Target, a DUF1828 domain-containing protein from Colwelliaceae: MVTWPALIKHDGEDELIYIESQTQWQNDEEMLLYIFTERDVLIDASGKVFSLSVLQQNINAEQHLAIASVDNILELVRAHAAISQQCCIEKIFCQTTAQAIELVKELAD

Starting nanobody (VHH), numbered sequentially rather than by an antibody scheme: QLQLQESGPGLVKPSETLSLTCTVSGGSVSSSGSYWGWIRQPPGKGLEWIGHIDHSGSTKYNPSLENRVTISVDTSKNQFSLKLSSVTAADTAVYYCARMVPLSPRNREGPVRGQGTLVTVSS

The structures and effects on binding described here are a prediction model's presumably sensible guesses, and none has been measured.

## Design 1: R106->H

The CDR3 mutation R106->H leaves predicted affinity about the same, so the starting nanobody remains the reference. Arginine forms a salt bridge with target E13, whereas histidine finds no lasting partner. That bridge seems dispensable here, at least with a polar replacement.

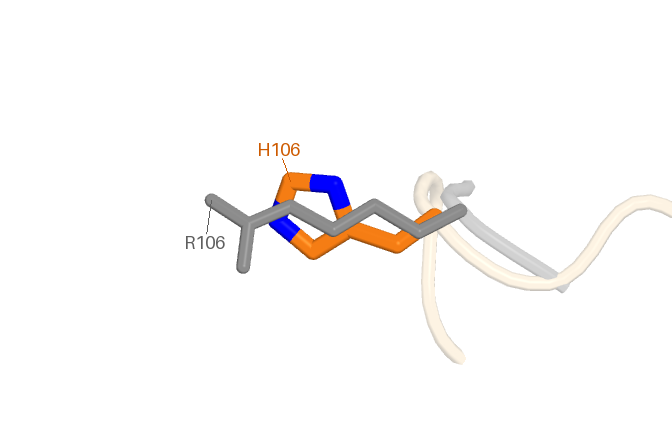
R106->H with the old binder overlaid on the new pose, the old side chain gray and the new orange; target residues, blue in close-ups, are too distant to appear. Throughout, dashed lines are the polar contacts of just the one model drawn; a bond that most other predictions lack is treated as absent in the text.

## Design 2: H52->M and P105->M

Pairing H52->M in CDR2 with P105->M in CDR3 has a positive predicted effect, and both mutations enter the reference. M52 rests against target I35 as the histidine did, while M105 gives up the proline's contacts with target E13 and E15.

The surrounding interface shifts too. In the framework, L47 gains a backbone hydrogen bond with target Q26, and W49 meets target Q56. In CDR3, R106 moves its salt bridge from target E13 to E15, and L103 loses its hydrogen bond to target H10 and its contact with target I17. The benefit may come from this resettling, but neither mutation can be credited alone.

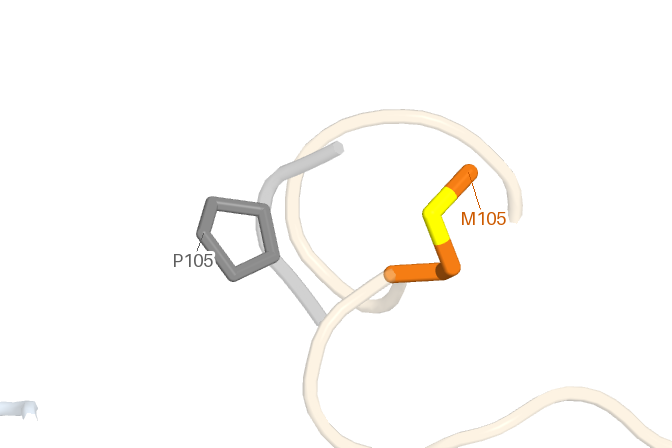
P105->M with the old binder overlaid on the new pose and no target residue near enough to draw.

## Design 3: S58->T

The calculation is indifferent to S58->T in CDR2, and the reference keeps serine. Neither side chain steadily engages the target, so the added methyl group presumably has nothing to act on.

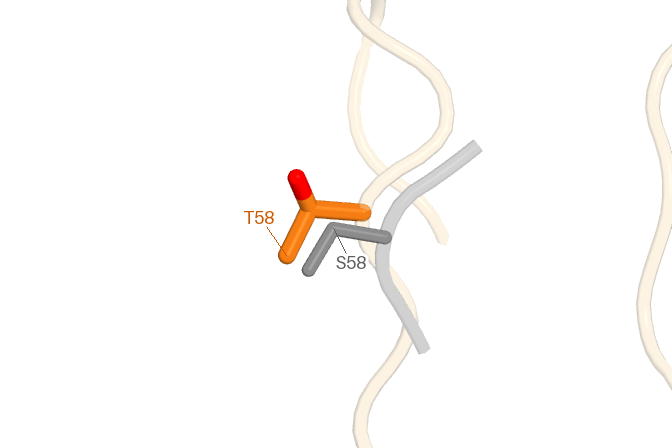
S58->T, with no target residue close enough to show.

## Design 4: R106->K

With R106->K in CDR3, the nanobody is about as likely to bind, by the model, and arginine stays. Lysine reproduces both the salt bridge to target E15 and the packing against target Y34. Each residue carries a positive charge on a long aliphatic stem, which probably makes them interchangeable here.

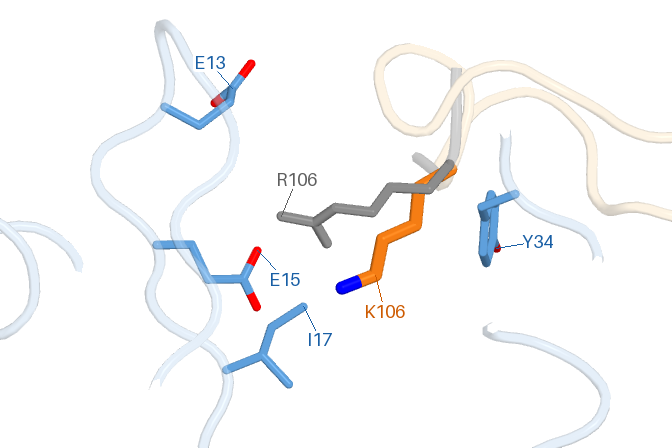
R106->K beside target E13, E15, I17 and Y34.

## Design 5: P111->W

Predicted affinity increases with P111->W in CDR3, making this design the reference. Proline touches target L33 and Y34; tryptophan keeps both and also reaches E29 and E30 on the target helix. The broad indole plausibly helps by covering more surface, since even glutamates offer methylene groups to pack against.

Elsewhere, binder Q41 gains a hydrogen bond to target N27, binder P102 settles against target I35, and binder R106 returns from target E15 to E13. Binder A98 loses touch with target L33.

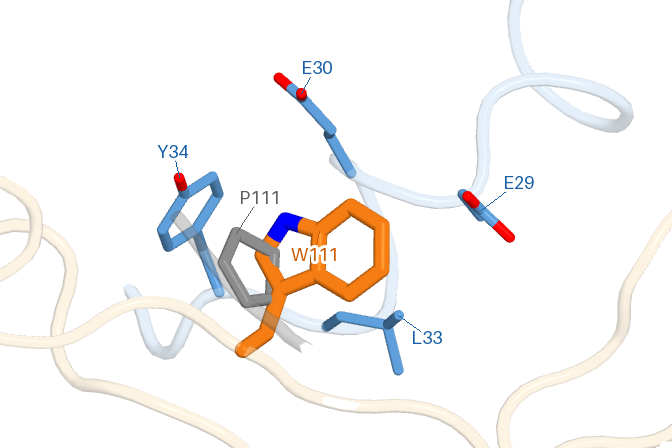
P111->W beside target E29, E30, L33 and Y34.

## Design 6: Y61->Q

Y61->Q in CDR2 is disfavored by the calculation and is dropped. Both residues merely graze target Q57, and binder L47 picks up a contact with target L32. These contacts do not explain the decline.

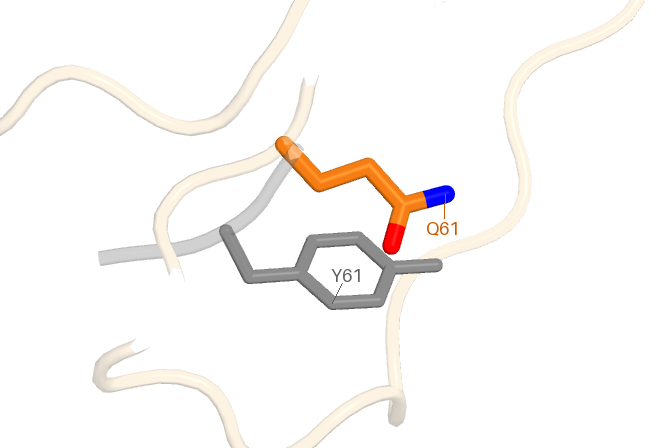
Y61->Q, with no target residue within drawing distance.

## Design 7: P102->S

For P102->S in CDR3, the predicted effect is strongly negative, so proline stays. Its ring lies against target I35, whereas serine only brushes target Y34 and I35. Proline also restricts the backbone, and serine may cost the loop its shape as well as a hydrophobic contact.

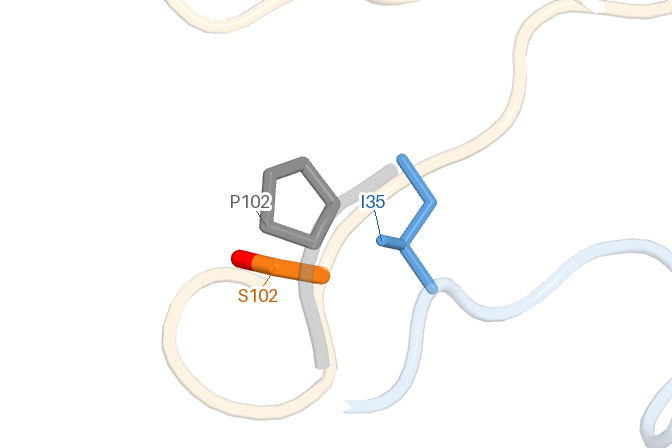
P102->S beside target I35.

## Design 8: V101->R

V101->R in CDR3 makes the nanobody far less likely to bind, by the model, and is discarded. Valine touches target Y34 while its backbone hydrogen-bonds to the backbones of target L33 and I35. The arginine design cannot be placed reliably, so its contacts are unknown. A long, charged side chain may fit poorly where two backbones come so close.

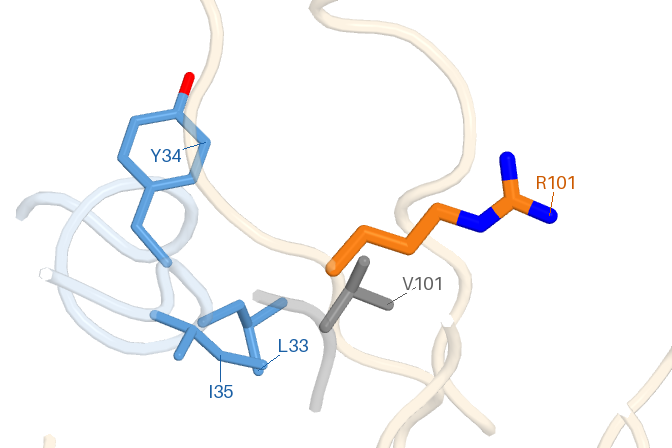
V101->R beside target L33, Y34 and I35.

## Design 9: V101->M

At the same position, V101->M sharply decreases predicted affinity, and the reference stands. Methionine preserves the backbone bonds to target L33 and I35 and the contact with target Y34. However, neighboring P102 comes off target I35, while binder L47 gains target L32. Since an uncharged residue also fares badly, valine's compact, beta-branched shape may be what matters.

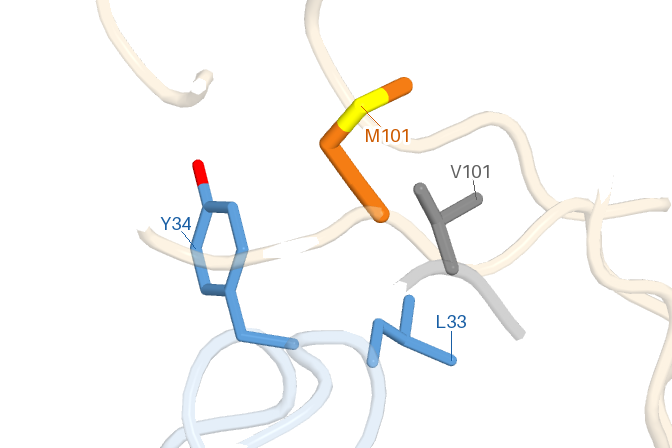
V101->M beside target L33 and Y34.

## Design 10: Y35->V and M52->F

Together, Y35->V in CDR1 and M52->F in CDR2 are heavily disfavored by the calculation, and neither is kept. In the reference, binder Y35 and M52 both lean on target I35, but the mutated nanobody has no trustworthy pose. Shrinking one residue while enlarging the other may distort the surface that receives this isoleucine.

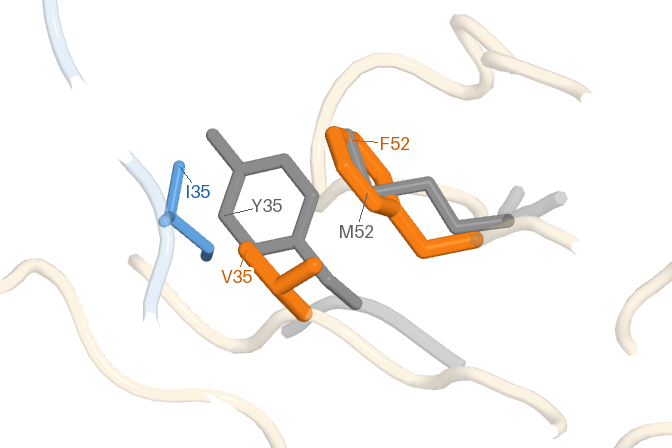
Y35->V and M52->F beside target I35.

## Design 11: Y35->I and M52->Y

Another pairing, Y35->I with M52->Y, has a large negative predicted effect and is set aside. Both new side chains still reach target I35, but binder P102 no longer does, and binder L47 gains target L32. Simply touching the target's isoleucine appears insufficient, though the two mutations' shares of the loss cannot be separated.

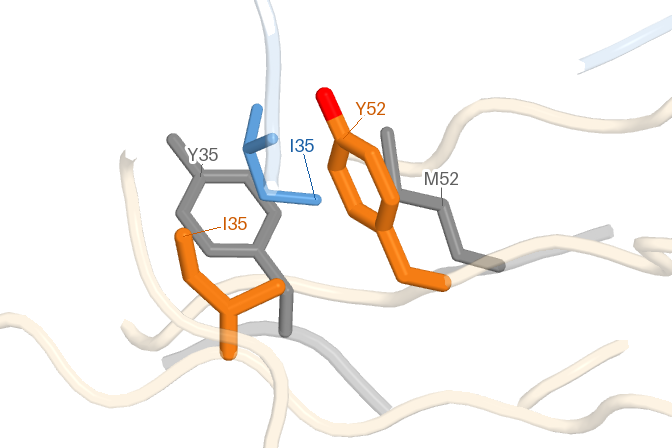
Y35->I and M52->Y beside target I35.

## Design 12: M52->I

Predicted affinity holds steady with M52->I in CDR2, and the reference retains methionine. The new side chain lacks methionine's consistent contact with target I35, suggesting that this contact contributes little. The losses in designs 10 and 11 may therefore reflect removing binder Y35, putting an aromatic ring at position 52, or both.

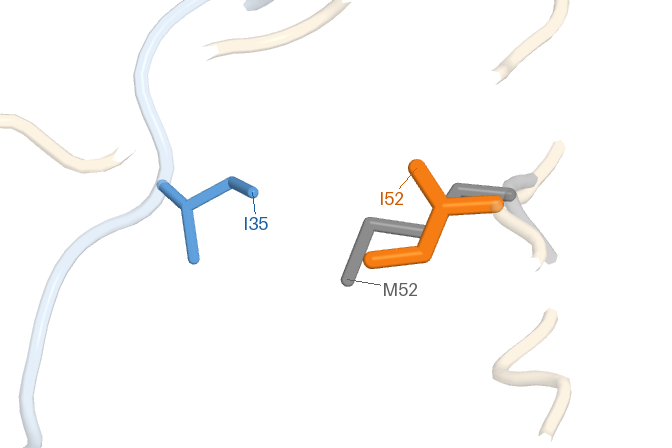
M52->I beside target I35.

## Design 13: P102->I

The design carrying P102->I in CDR3 is much less likely to bind, by the model, and goes no further. Isoleucine contacts target I35 just as proline does, and binder L47 adds target L32. With polar and hydrophobic replacements both costly, the likelier requirement is proline's ring and the backbone geometry it imposes.

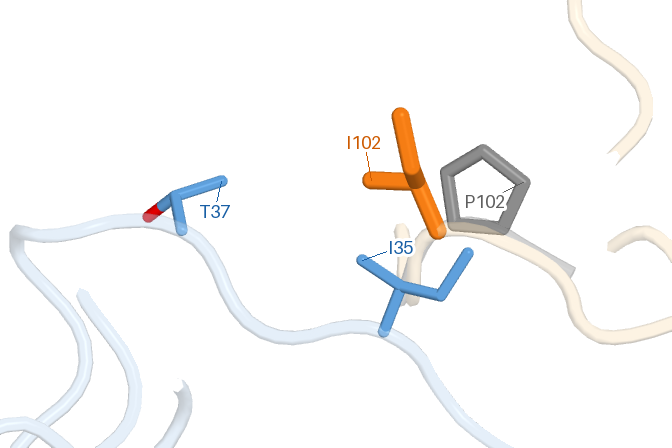
P102->I beside target I35 and T37.

## Design 14: R106->I

R106->I in CDR3 decreases predicted affinity, so arginine remains. Isoleucine still lies against target Y34 but cannot form the salt bridge to target E13, and binder L103 loses target F36. Histidine gave up that bridge without penalty in the starting design, so the trouble may be a nonpolar group near acidic residues, or a greater reliance on the bridge in this reference.

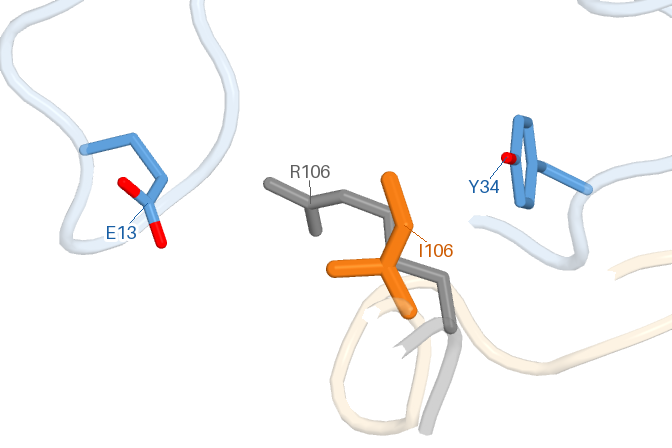
R106->I beside target E13 and Y34.

## Design 15: V101->Y

The calculation strongly disfavors V101->Y in CDR3, and valine is retained. No dependable pose emerges to show whether the backbone bonds to target L33 and I35 or the packing against target Y34 survive. Tyrosine, like arginine and methionine, is larger than valine and lacks beta branching, which again suggests a shape requirement.

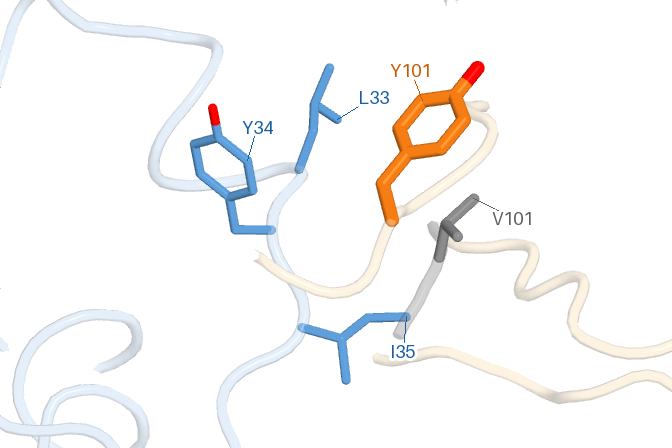
V101->Y beside target L33, Y34 and I35.

## Design 16: R106->L

The predicted effect of R106->L in CDR3 is negative, leaving the reference unchanged. Leucine keeps neither the bridge to target E13 nor the contact with target Y34, and binder P102 slips off target I35. Taken with isoleucine, lysine and histidine, this suggests a position better suited to polar side chains.

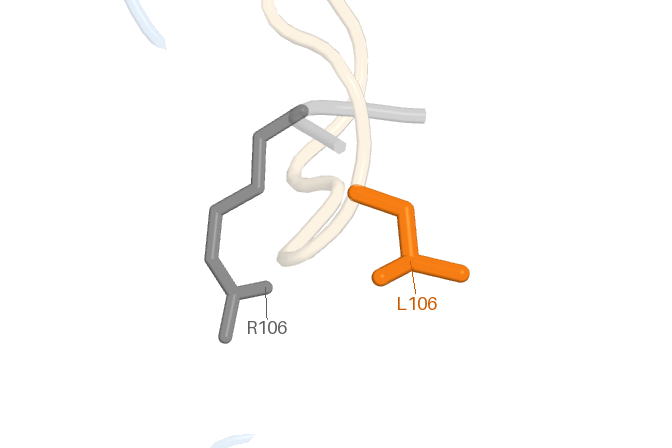
R106->L with the old binder overlaid on the new pose and no target residue close enough to appear.

## Design 17: L103->Y

L103->Y in CDR3 is favored by the calculation and joins the reference. Like leucine, tyrosine sits against target H10, Y34 and F36 and shares a backbone hydrogen bond with target I35. The partners are unchanged, so the gain may come from a flat ring fitting this aromatic cluster better than an aliphatic chain does.

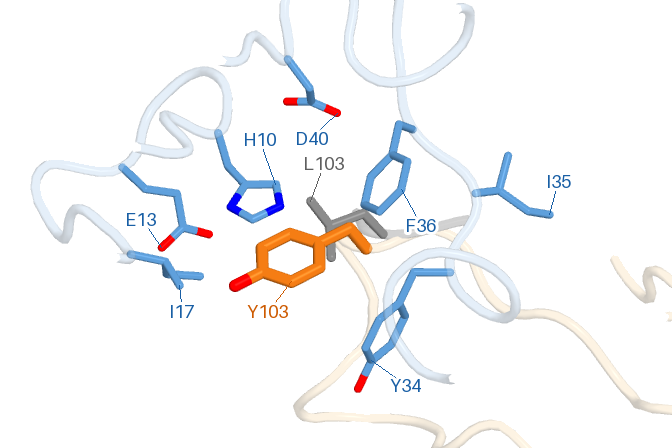
L103->Y among target residues including H10, Y34, I35 and F36.

## Design 18: V101->R

With Y103 now in the binder, V101->R causes a steep decrease in predicted affinity and is not adopted. This time arginine retains valine's backbone bonds to target L33 and I35, so the contacts leave the loss unexplained. The preference for valine nevertheless holds in both backgrounds.

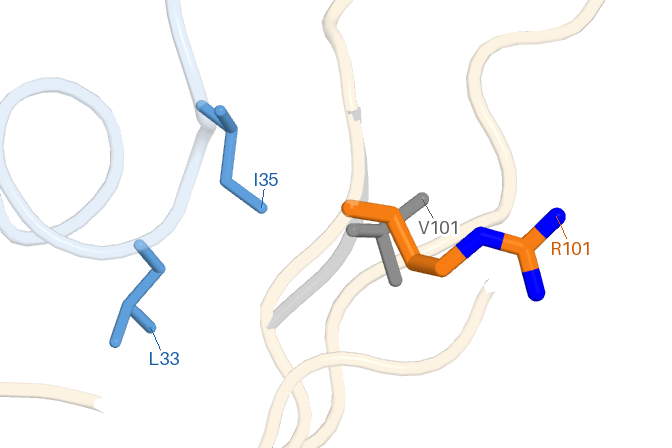
V101->R beside target L33 and I35.

## Design 19: Y103->T

After Y103->T in CDR3, the nanobody is less likely to bind, by the model, so tyrosine stays. Threonine keeps target H10 and F36 and the backbone bond to target I35, but falls short of target Y34. New contacts from binder V101 to target Y34 and from binder R106 to target H10 do not compensate. A small side chain probably cannot span the aromatic cluster.

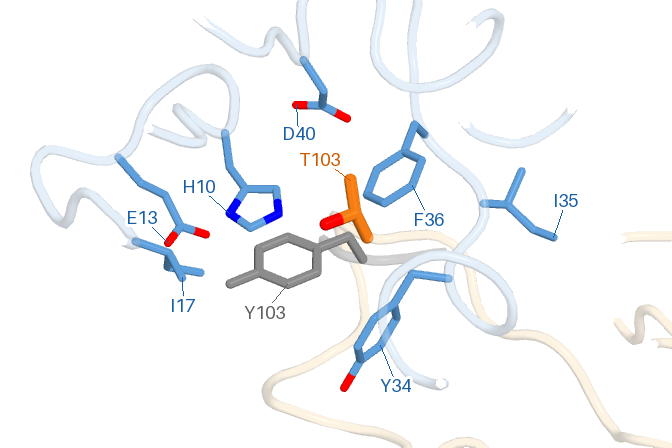
Y103->T among target residues including H10, Y34, I35 and F36.

## The resulting nanobody

Design 17 is the best overall, carrying H52->M, L103->Y, P105->M and P111->W. Its interface is predicted with confidence, and by the model it is far more likely to bind than the starting nanobody.

Its sequence: QLQLQESGPGLVKPSETLSLTCTVSGGSVSSSGSYWGWIRQPPGKGLEWIGMIDHSGSTKYNPSLENRVTISVDTSKNQFSLKLSSVTAADTAVYYCARMVPYSMRNREGWVRGQGTLVTVSS

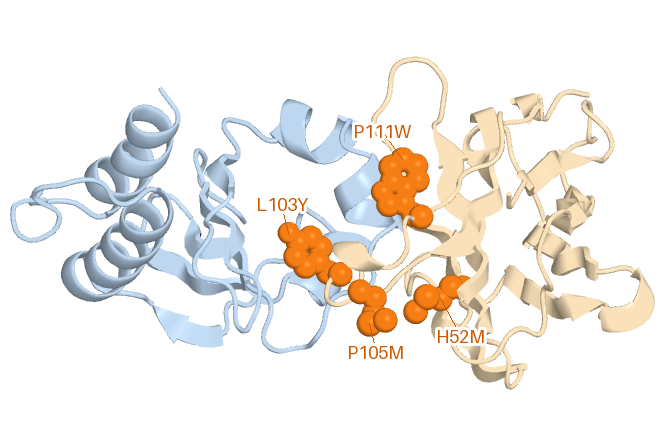
The whole complex, with the target pale blue, the binder pale orange and side chains that differ from the start shown as orange spheres.

## What this target wants from a binder

The predictions favor a CDR3 that runs along target L33, Y34 and I35, held by backbone hydrogen bonds from binder positions 101 and 103. They prefer compact valine at 101, proline at 102, tyrosine at 103 against target H10, Y34 and F36, and a broad tryptophan at 111 over target E29, E30, L33 and Y34. Binder position 106 suits arginine or lysine near target E13 and E15, with histidine tolerated in the starting design.

Around this core, binder Y35, M52 and M100 meet target I35, and position 52 also accepts isoleucine. The framework adds contacts that no mutation tests directly: I39, L47 and W49 lie against the target's helices, and R113 forms a salt bridge with target E29.

In the binder, the calculation argues most strongly against enlarging V101, replacing P102, or combining a smaller residue at 35 with phenylalanine or tyrosine at 52. It also disfavors aliphatic residues at 106, threonine at 103 and glutamine at 61.